The starting design is a 63-residue minibinder that lays two helices against a bacterial ribose-5-phosphate isomerase.

Target sequence: MKIYIGADHKGYNLKEEIKQWLISNNHQVEDCGASELTPMDDYVDYAKNVGNKVSEEKARLAEDSSQNEVGEPRRGSRGIVICGSGAGVDITANKINGIRACLGFNIEQVKAARADDDVNVLALSSDFTIFDDAKLLIDAFLKTPFDPTDNHVRRIEKIKSLES

Starting binder: GISTEEERIDFAISLSVAIKEIEQLARLLEEVGPGDPEVRRDLEDQYAAARARLERLLARGAQ

A model of the two together, with the target as the first chain:
């Protein structure tokens, strides 16, 4: 699975820890910035970059309706966005068509967001999330499948209808 | 000390990232100098936090 990650100066350290950890676990990771610690940078720029990458890949997969040769569904990409509170990156990501972002605080909440709402971007707060906890949230985010009940699908379609 | 291979890998990651962060902040503090007090104060706060993280990591690794 391809993972896009982004953070401002407040989330930079946690992003670097997460990036190295994901690479060590054989994930394909693209760093959407900041590539170096940049004082006073704006989280909006990096959350937008991550959201655009995830949205573009989702649109590409929708045009190609094929599954892989072994019958498994093709998996889309995921995004991870980090700032101080996590709220700013979460808000920004949700402005991008095709993105459903969730600010993650505990494992069960992240599992529910995946299963119920097909969340494709995880927002994290560097102020309240240490690396050890971030690993658990990300593991839940990457491993929990969407549960496509009629109610879940209907609600997602209503969310999509709000997009421009 | 570190008790498992996974914990050793995670400790090495956190230590490497903490050291690099301190180096980056030190360079930024030198570049800013005294010219922008708001930026300098923010960098000093980040540096203190990074030093505190490193100290906690080293204390944990000494167990």
């Amino acid at each position: 699975m391809k993972i896009y990650i982004g953070a401002d100066h407040k989330g930079y350290n946690l992003k670097e820890e997460i990036k190295q950890w994901l690479i060590s676990n054989n994930h394909q990771v693209e760093d959407c910035g900041a590539s170096e610690l940049t004082p006073m940078d704006d989280y909006v720029d990096y959350a937008k970059n991550v959201g655009n990458k995830v949205s573009e890949e989702k649109a590409r997969l929708a045009e190609d309706s094929s599954q892989n040769e072994v019958g498994e569904p093709r998996r889309g990409s995921r995004g991870i966005v980090i700032c101080g509170s996590g709220a700013g990156v979460d808000i920004t990501a949700n402005k991008i068509n095709g993105i459903r972002a969730c600010l993650g605080f505990n494992i069960e909440q992240v599992k529910a967001a995946r299963a119920d709402d097909d969340v494709n971007v995880l927002a994290l707060s560097s102020d309240f999330t240490i690396f050890d906890d971030a690993k658990l949230l990300i593991d839940a985010f990457l491993k929990t499948p969407f549960d496509p009940t009629d109610n879940h699908v209907r609600r997602i379609e209503k969310i999509k209808s709000l997009e421009s | 000390g570190i008790s498992t291979e996974e914990e050793r890998i995670d400790f090495a990651i956190s230590l490497s990232v903490a050291i690099k962060e301190i180096e980056q902040l030190a360079r930024l503090l030198e570049e800013v100098g005294p010219g922008d007090p708001e930026v300098r104060r923010d960098l000093e706060d980040q540096y203190a936090a990074a030093r505190a993280r490193l100290e906690r990591l080293l204390a944990r690794g000494a167990q």

Binder helix 1 runs along a helical face of the target. Its Asp10 forms a salt bridge with target Lys135, Ile13 nestles among Glu17, Gln20, Trp21 and Phe131, and Ser14 and Glu21 hydrogen-bond to target Glu17 and Asn13, respectively. Farther along, both binder helices meet a target loop spanning Glu36 to Met40. All structures and binding changes here are computed by a model, not measured.

Due to V17R, the predicted interaction is undermined. Binder Val17, on helix 1, fits against target Asn13, Glu16 and Glu17, whereas the arginine design has no reliable placement. The nearby acids might seem to welcome a positive charge, but there is probably too little room.

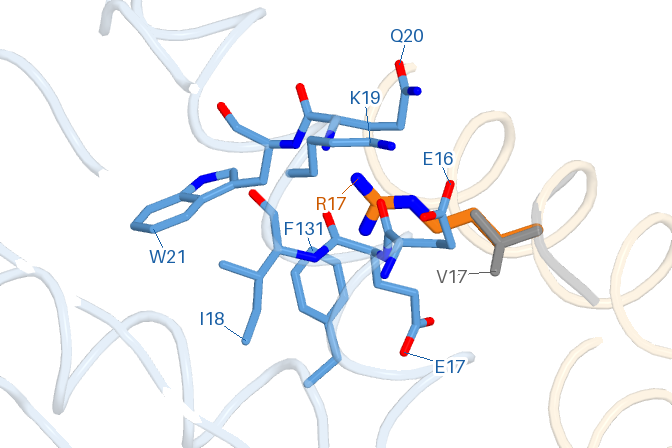
V17R laid onto the earlier pose, with the old side chain gray, the new one orange, and target residues including Glu16, Glu17 and Gln20 blue. The close-ups each come from a single predicted structure, whose polar contacts are dashed; the text goes by what most predictions agree on, which may be fewer bonds.

V17H with L43Y likely makes a looser binder than the baseline, which is still the starting design. Binder Leu43, on helix 2, ordinarily touches target Pro39, but this design cannot be positioned with confidence. Crowding at position 17 would again fit, although the pair leaves the cause open.

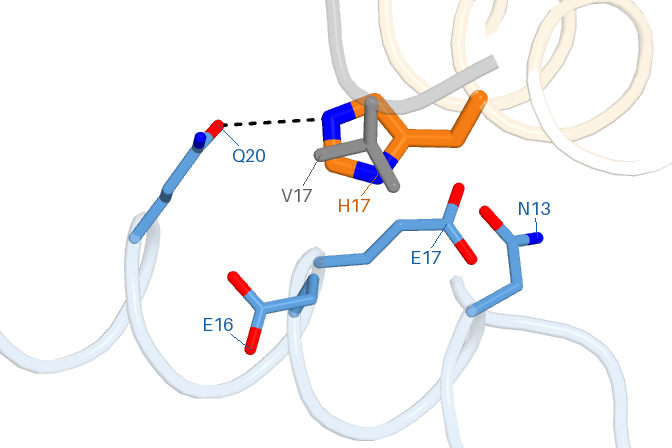
V17H beside target Asn13, Glu16, Glu17 and Gln20.

Swapped into the baseline, D10S boosts predicted binding. The helix 1 aspartate's salt bridge to target Lys135 gives way to a serine hydrogen bond. A neutral hydroxyl may suit this spot because it engages the lysine without bringing negative charge near target Asp132. Ser10 is carried forward.

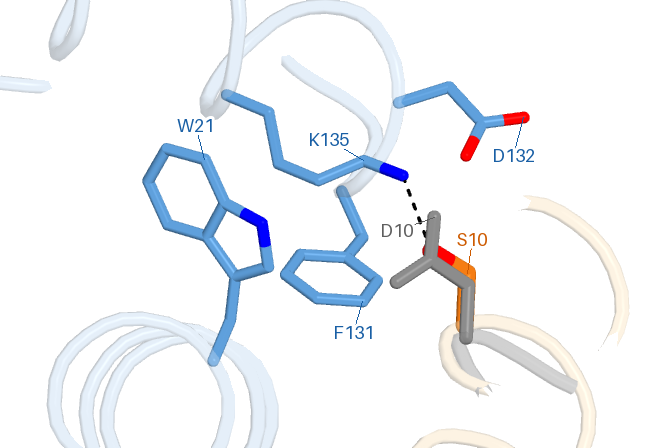
D10S with target Trp21, Phe131, Asp132 and Lys135.

Once D42F is made, the modelled interaction stays about as strong as in the baseline. On helix 2, Asp42 touches only target Met40, while the phenyl ring also reaches His9 and Pro39. Binder Leu28 loses target Leu37, however, perhaps offsetting the gain. The baseline keeps Asp42.

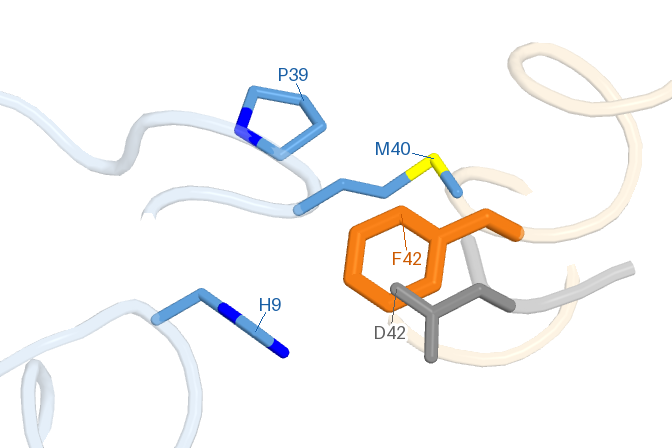
D42F near target His9, Pro39 and Met40.

The Q24K design is expected to bind less tightly than the baseline. Gln24, on helix 1, rests on target Leu37; lysine abandons it and merely grazes Glu36, while binder Leu28 also leaves Leu37. A nearby opposite charge seems poor compensation for lost packing.

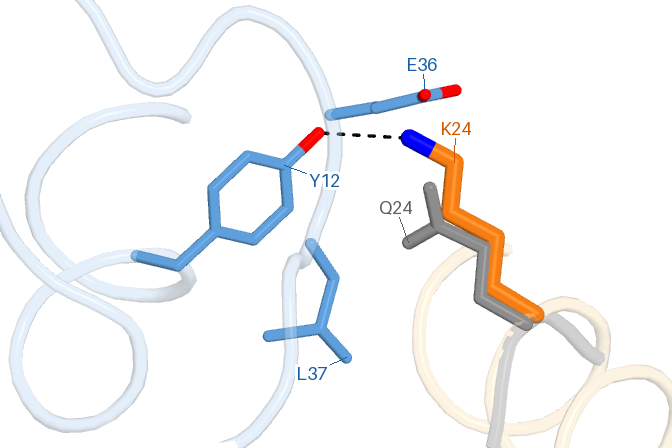
Q24K with target Tyr12, Glu36 and Leu37.

Q24M with D42F gives a far better binder in the prediction. Flexible, nonpolar Met24 lies across target Tyr12, Glu36 and Leu37, and Phe42 covers target His9, Leu37 and Pro39. Elsewhere, binder Glu21 reaches Tyr12, binder Arg27 forms a salt bridge with Glu36, and binder Glu38 meets Met40, although binder Val17 leaves Asn13 and Leu28 leaves the loop. Since D42F alone changes little, methionine appears necessary for the gain, by itself or in cooperation with the ring. Both mutations join the baseline.

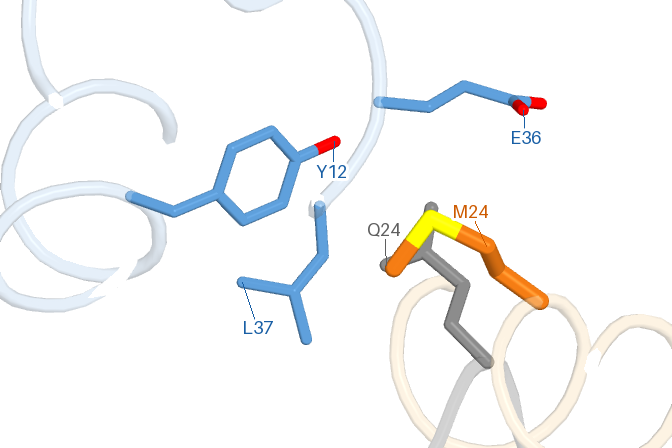
Q24M with target Tyr12, Glu36 and Leu37.

With V39T and F42L, both on helix 2, the computed interaction weakens. The more polar Thr39 retains valine's contact with target Pro39, while Leu42 trades target Leu37 for Met40. The Arg27 salt bridge disappears, as do binder Glu21's contact with Tyr12 and binder Gln46's with Leu37. Either mutation could be responsible.

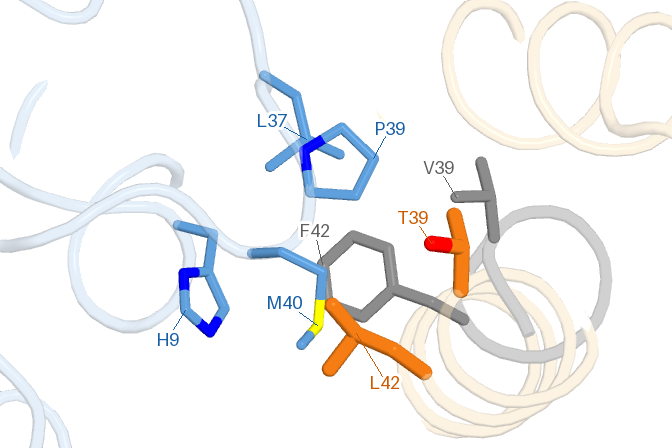
F42L and V39T beside target His9, Leu37, Pro39 and Met40.

Q46I is predicted to make the binder far looser than the baseline. Gln46, on helix 2, leans on target Leu37, which isoleucine scarcely reaches. Binder Glu21 loses both Tyr12 and its hydrogen bond to Asn13, and the Arg27 salt bridge breaks. A shorter, branched side chain seems the wrong shape here, even beside a hydrophobic partner.

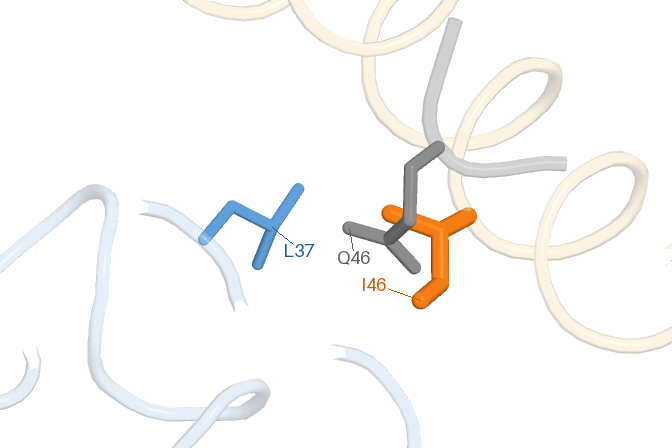
Q46I next to target Leu37.

Introduced together, L25Y and F42W greatly impair modelled binding. Locally, little explains this: Tyr25 on helix 1 keeps leucine's contact with target Leu37 and adds a hydrogen bond to Asn13, while Trp42 keeps phenylalanine's partners. But binder Glu21 loses target Tyr12, and Met24 and Arg27 both lose target Glu36, suggesting that added bulk displaces neighbors.

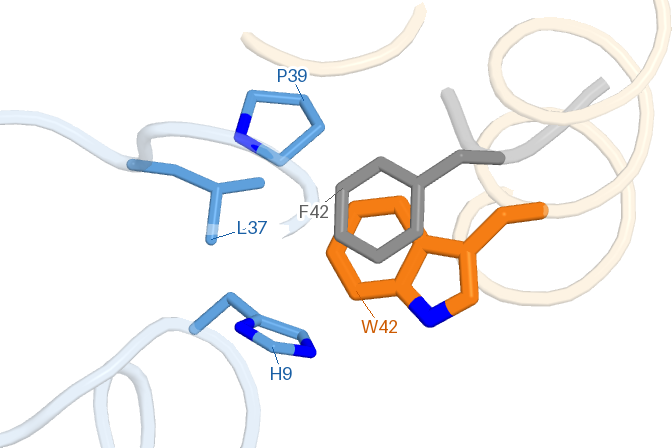
F42W with target His9, Leu37 and Pro39.

Once I13K and E38L are made, the predicted interaction is severely undermined. No dependable pose remains to show what replaces Ile13's packing on helix 1 or Glu38's contact with target Met40 from helix 2. Burying a charge beside target Trp21 and Phe131 is a plausible cost, though the mutations are not separated.

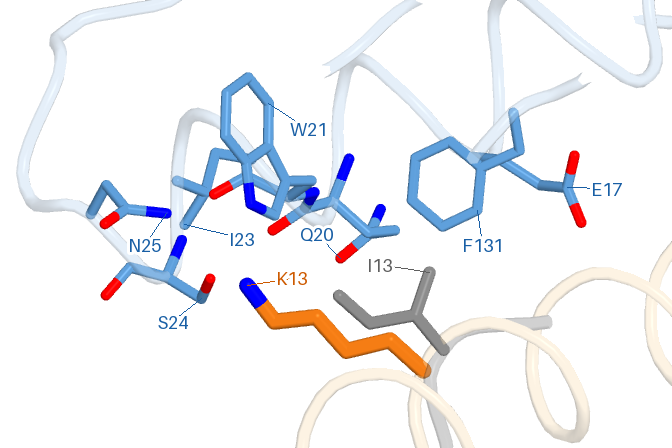
I13K laid onto the earlier pose, among target residues including Glu17, Gln20, Trp21 and Phe131.

The design with R27K and E38Y is expected to bind much less tightly than the baseline. Arg27, on helix 1, ordinarily pairs with target Glu36, and Glu38 touches target Met40; the new design finds no convincing placement. Lysine's shorter reach or tyrosine's bulk could be to blame.

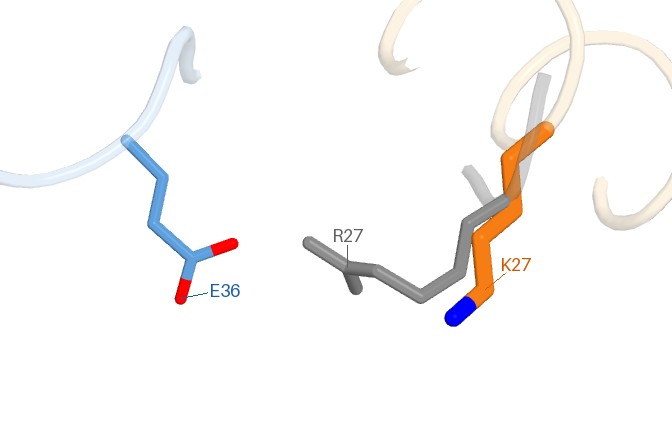
R27K beside target Glu36.

V39L yields a far worse predicted binder. Leucine touches target Pro39 just as valine does, but binder Met24 loses Glu36 and Leu37, and binder Glu21 loses Tyr12. Binder Val17 and Leu28 regain some starting contacts, so leucine's shape may shift the helices away from the arrangement that seats Met24.

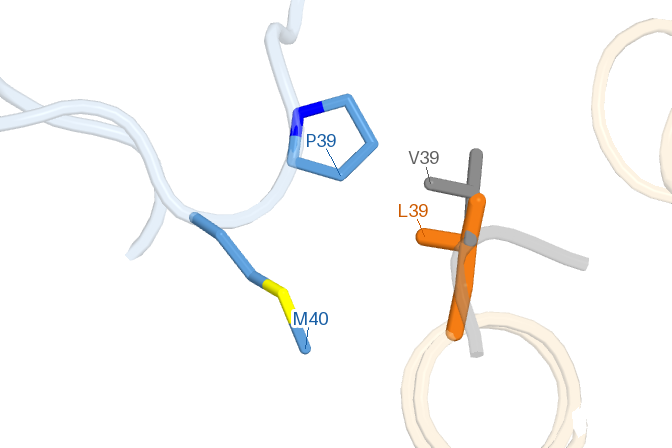
V39L near target Pro39 and Met40.

Due to R53Q, the modelled interaction is weakened. Arg53 reaches from helix 2 to target Asn13, whereas the shorter glutamine makes no lasting contact. Binder Glu21 also loses Tyr12 and its Asn13 hydrogen bond, and binder Gln46 leaves Leu37, so arginine may steady the surrounding network.

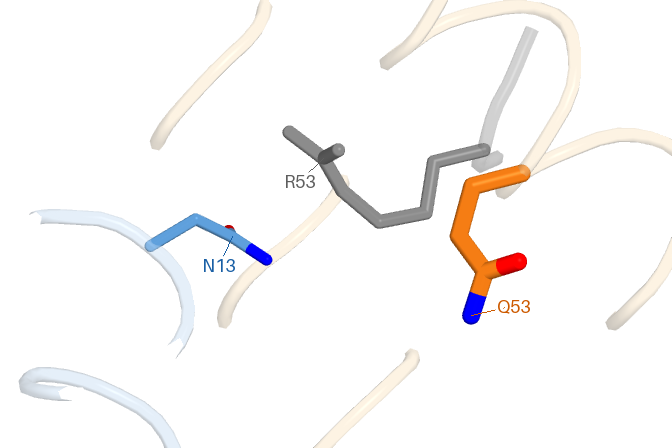
R53Q next to target Asn13.

L43Y likely makes the binder tighter than the baseline, according to the model. Tyrosine keeps leucine's contact with target Pro39, while binder Phe42 gains Thr38 and binder Glu38 releases Met40. Aromatic rings often stack well on proline, which may explain the benefit. This also casts suspicion on V17H in the earlier pair, though the baseline differs. Tyr43 is carried forward.

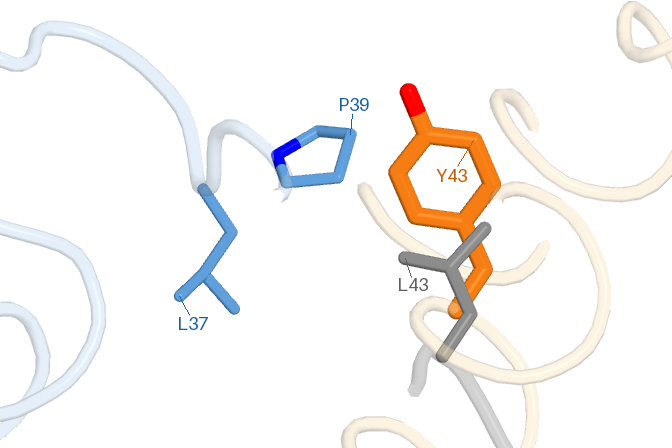
L43Y with target Leu37 and Pro39.

Swapped into this new baseline, I9T and M24Y sharply impair predicted binding. Position 9, on helix 1, only brushes target Ser24 with either residue. Tyr24 replaces methionine's broad packing with a hydrogen bond to target Glu36, while the Arg27 salt bridge and binder Val39's contact with Pro39 vanish. That implicates position 24 without isolating it.

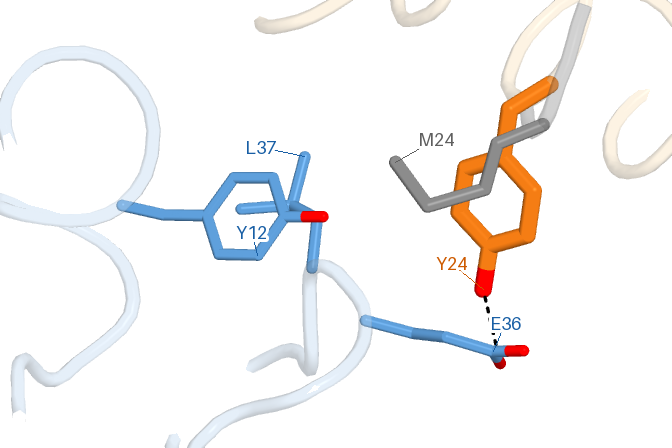
M24Y with target Tyr12, Glu36 and Leu37.

Once S10D restores the starting residue, the computed interaction is undermined. Aspartate recovers the salt bridge to target Lys135 in place of serine's hydrogen bond, but sits close to target Asp132. Repulsion between the acids would explain the result in both directions.

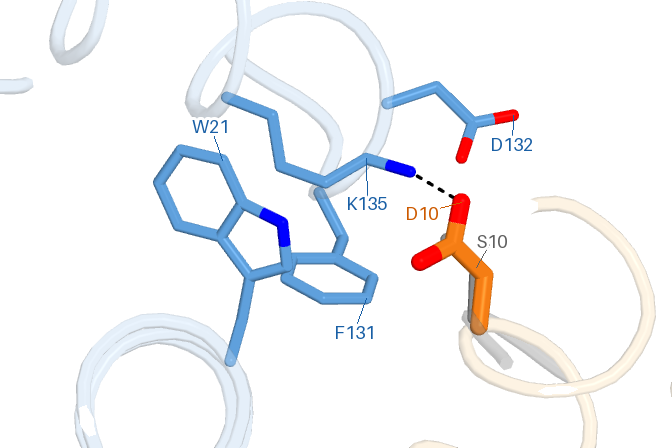
S10D with target Trp21, Phe131, Asp132 and Lys135.

The Q46K design is expected to bind far less tightly than the baseline. Glutamine rests on target Leu37, but with lysine the binder has no trustworthy pose. Positive charge may be unwelcome here, though no contacts are available to confirm it.

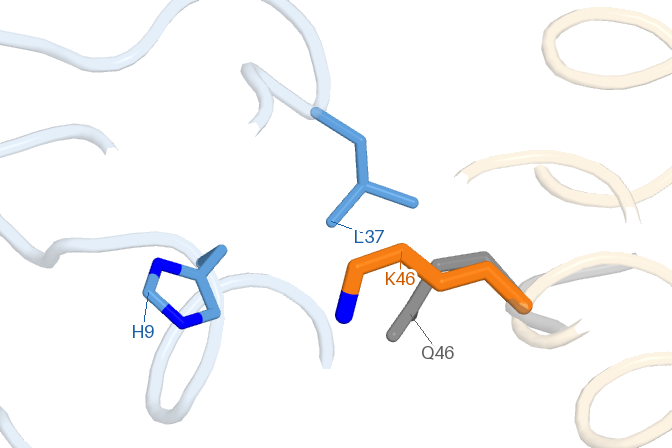
Q46K laid onto the earlier pose, near target His9 and Leu37.

V39K with Q46E brings essentially no change in predicted binding. Lys39 still touches target Pro39, and Glu46 still touches target Leu37. Glutamate preserves glutamine's shape, and unbranched lysine may bend aside where leucine cannot, although the mutations might also offset each other. Neither is kept.

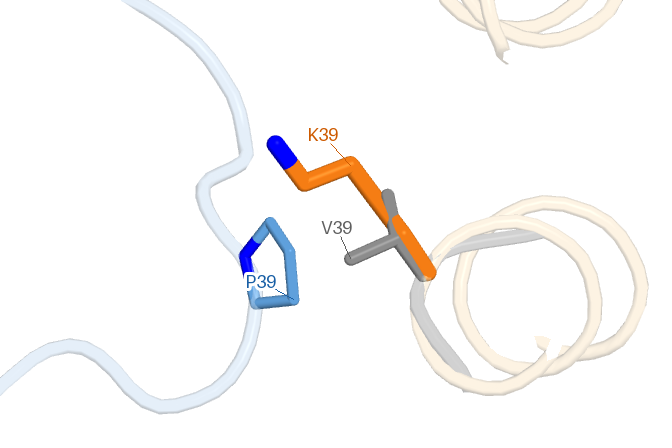
V39K beside target Pro39.

Due to L25K, the modelled interaction is greatly weakened. Binder Leu25 lies against target Leu37, and the lysine design cannot be placed reliably. Putting a charge into this nonpolar contact probably costs too much in lost hydration.

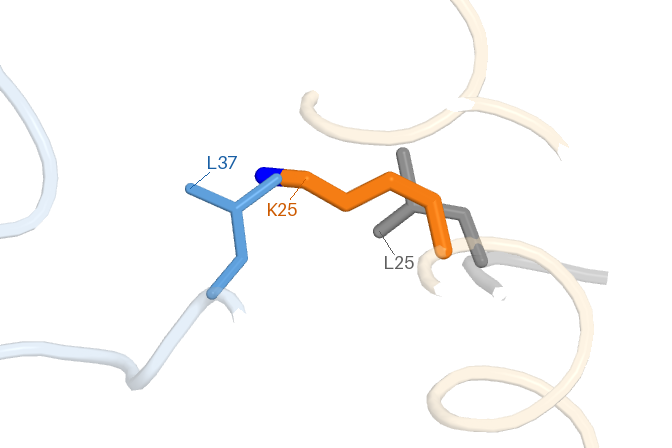
L25K laid onto the earlier pose, next to target Leu37.

The best design overall carries D10S, Q24M, D42F and L43Y. It has a confidently modelled interface and is predicted to bind far better than the start.

Final binder: GISTEEERISFAISLSVAIKEIEMLARLLEEVGPGDPEVRRFYEDQYAAARARLERLLARGAQ

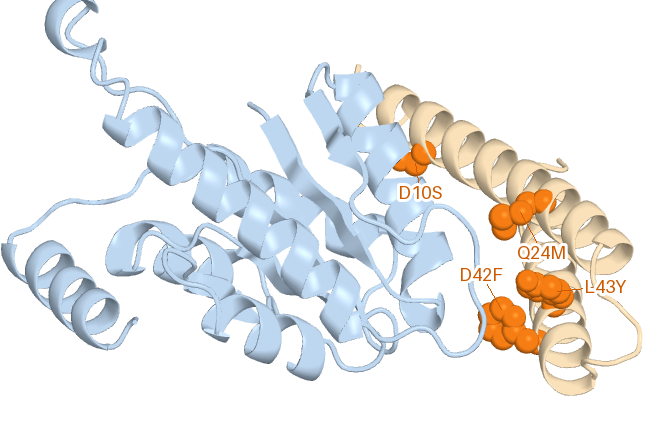
The whole final complex, with the target pale blue, the binder pale orange and side chains that differ from the start as orange spheres.

Against the target's helices, the predictions favor a binder with neutral Ser10 beside Lys135, hydrophobic Ile13 against Trp21 and Phe131, and a compact Val17. Polar contacts surround these: binder Glu21 and the long Arg53 hydrogen-bond to target Asn13, binder Ser14 to Glu17, and binder Glu6 engages Trp21 and Lys135. Of those polar positions, only 53 is tested by mutation.

Around the target loop, they favor nonpolar packing on Leu37 and Pro39, supplied by the binder's flexible Met24, aliphatic Leu25 and Val39, and aromatic Phe42 and Tyr43. A glutamine-shaped residue suits binder position 46, and Arg27 pairs with target Glu36. The predictions argue against aspartate at binder position 10, bulk at 17, lysine at 24, 25, 46 and probably 13, leucine at 39 and isoleucine at 46. Many weaker designs also disturb the contacts of binder Glu21 or Arg27, so judge each mutation by what its neighbors lose as well as by what it touches.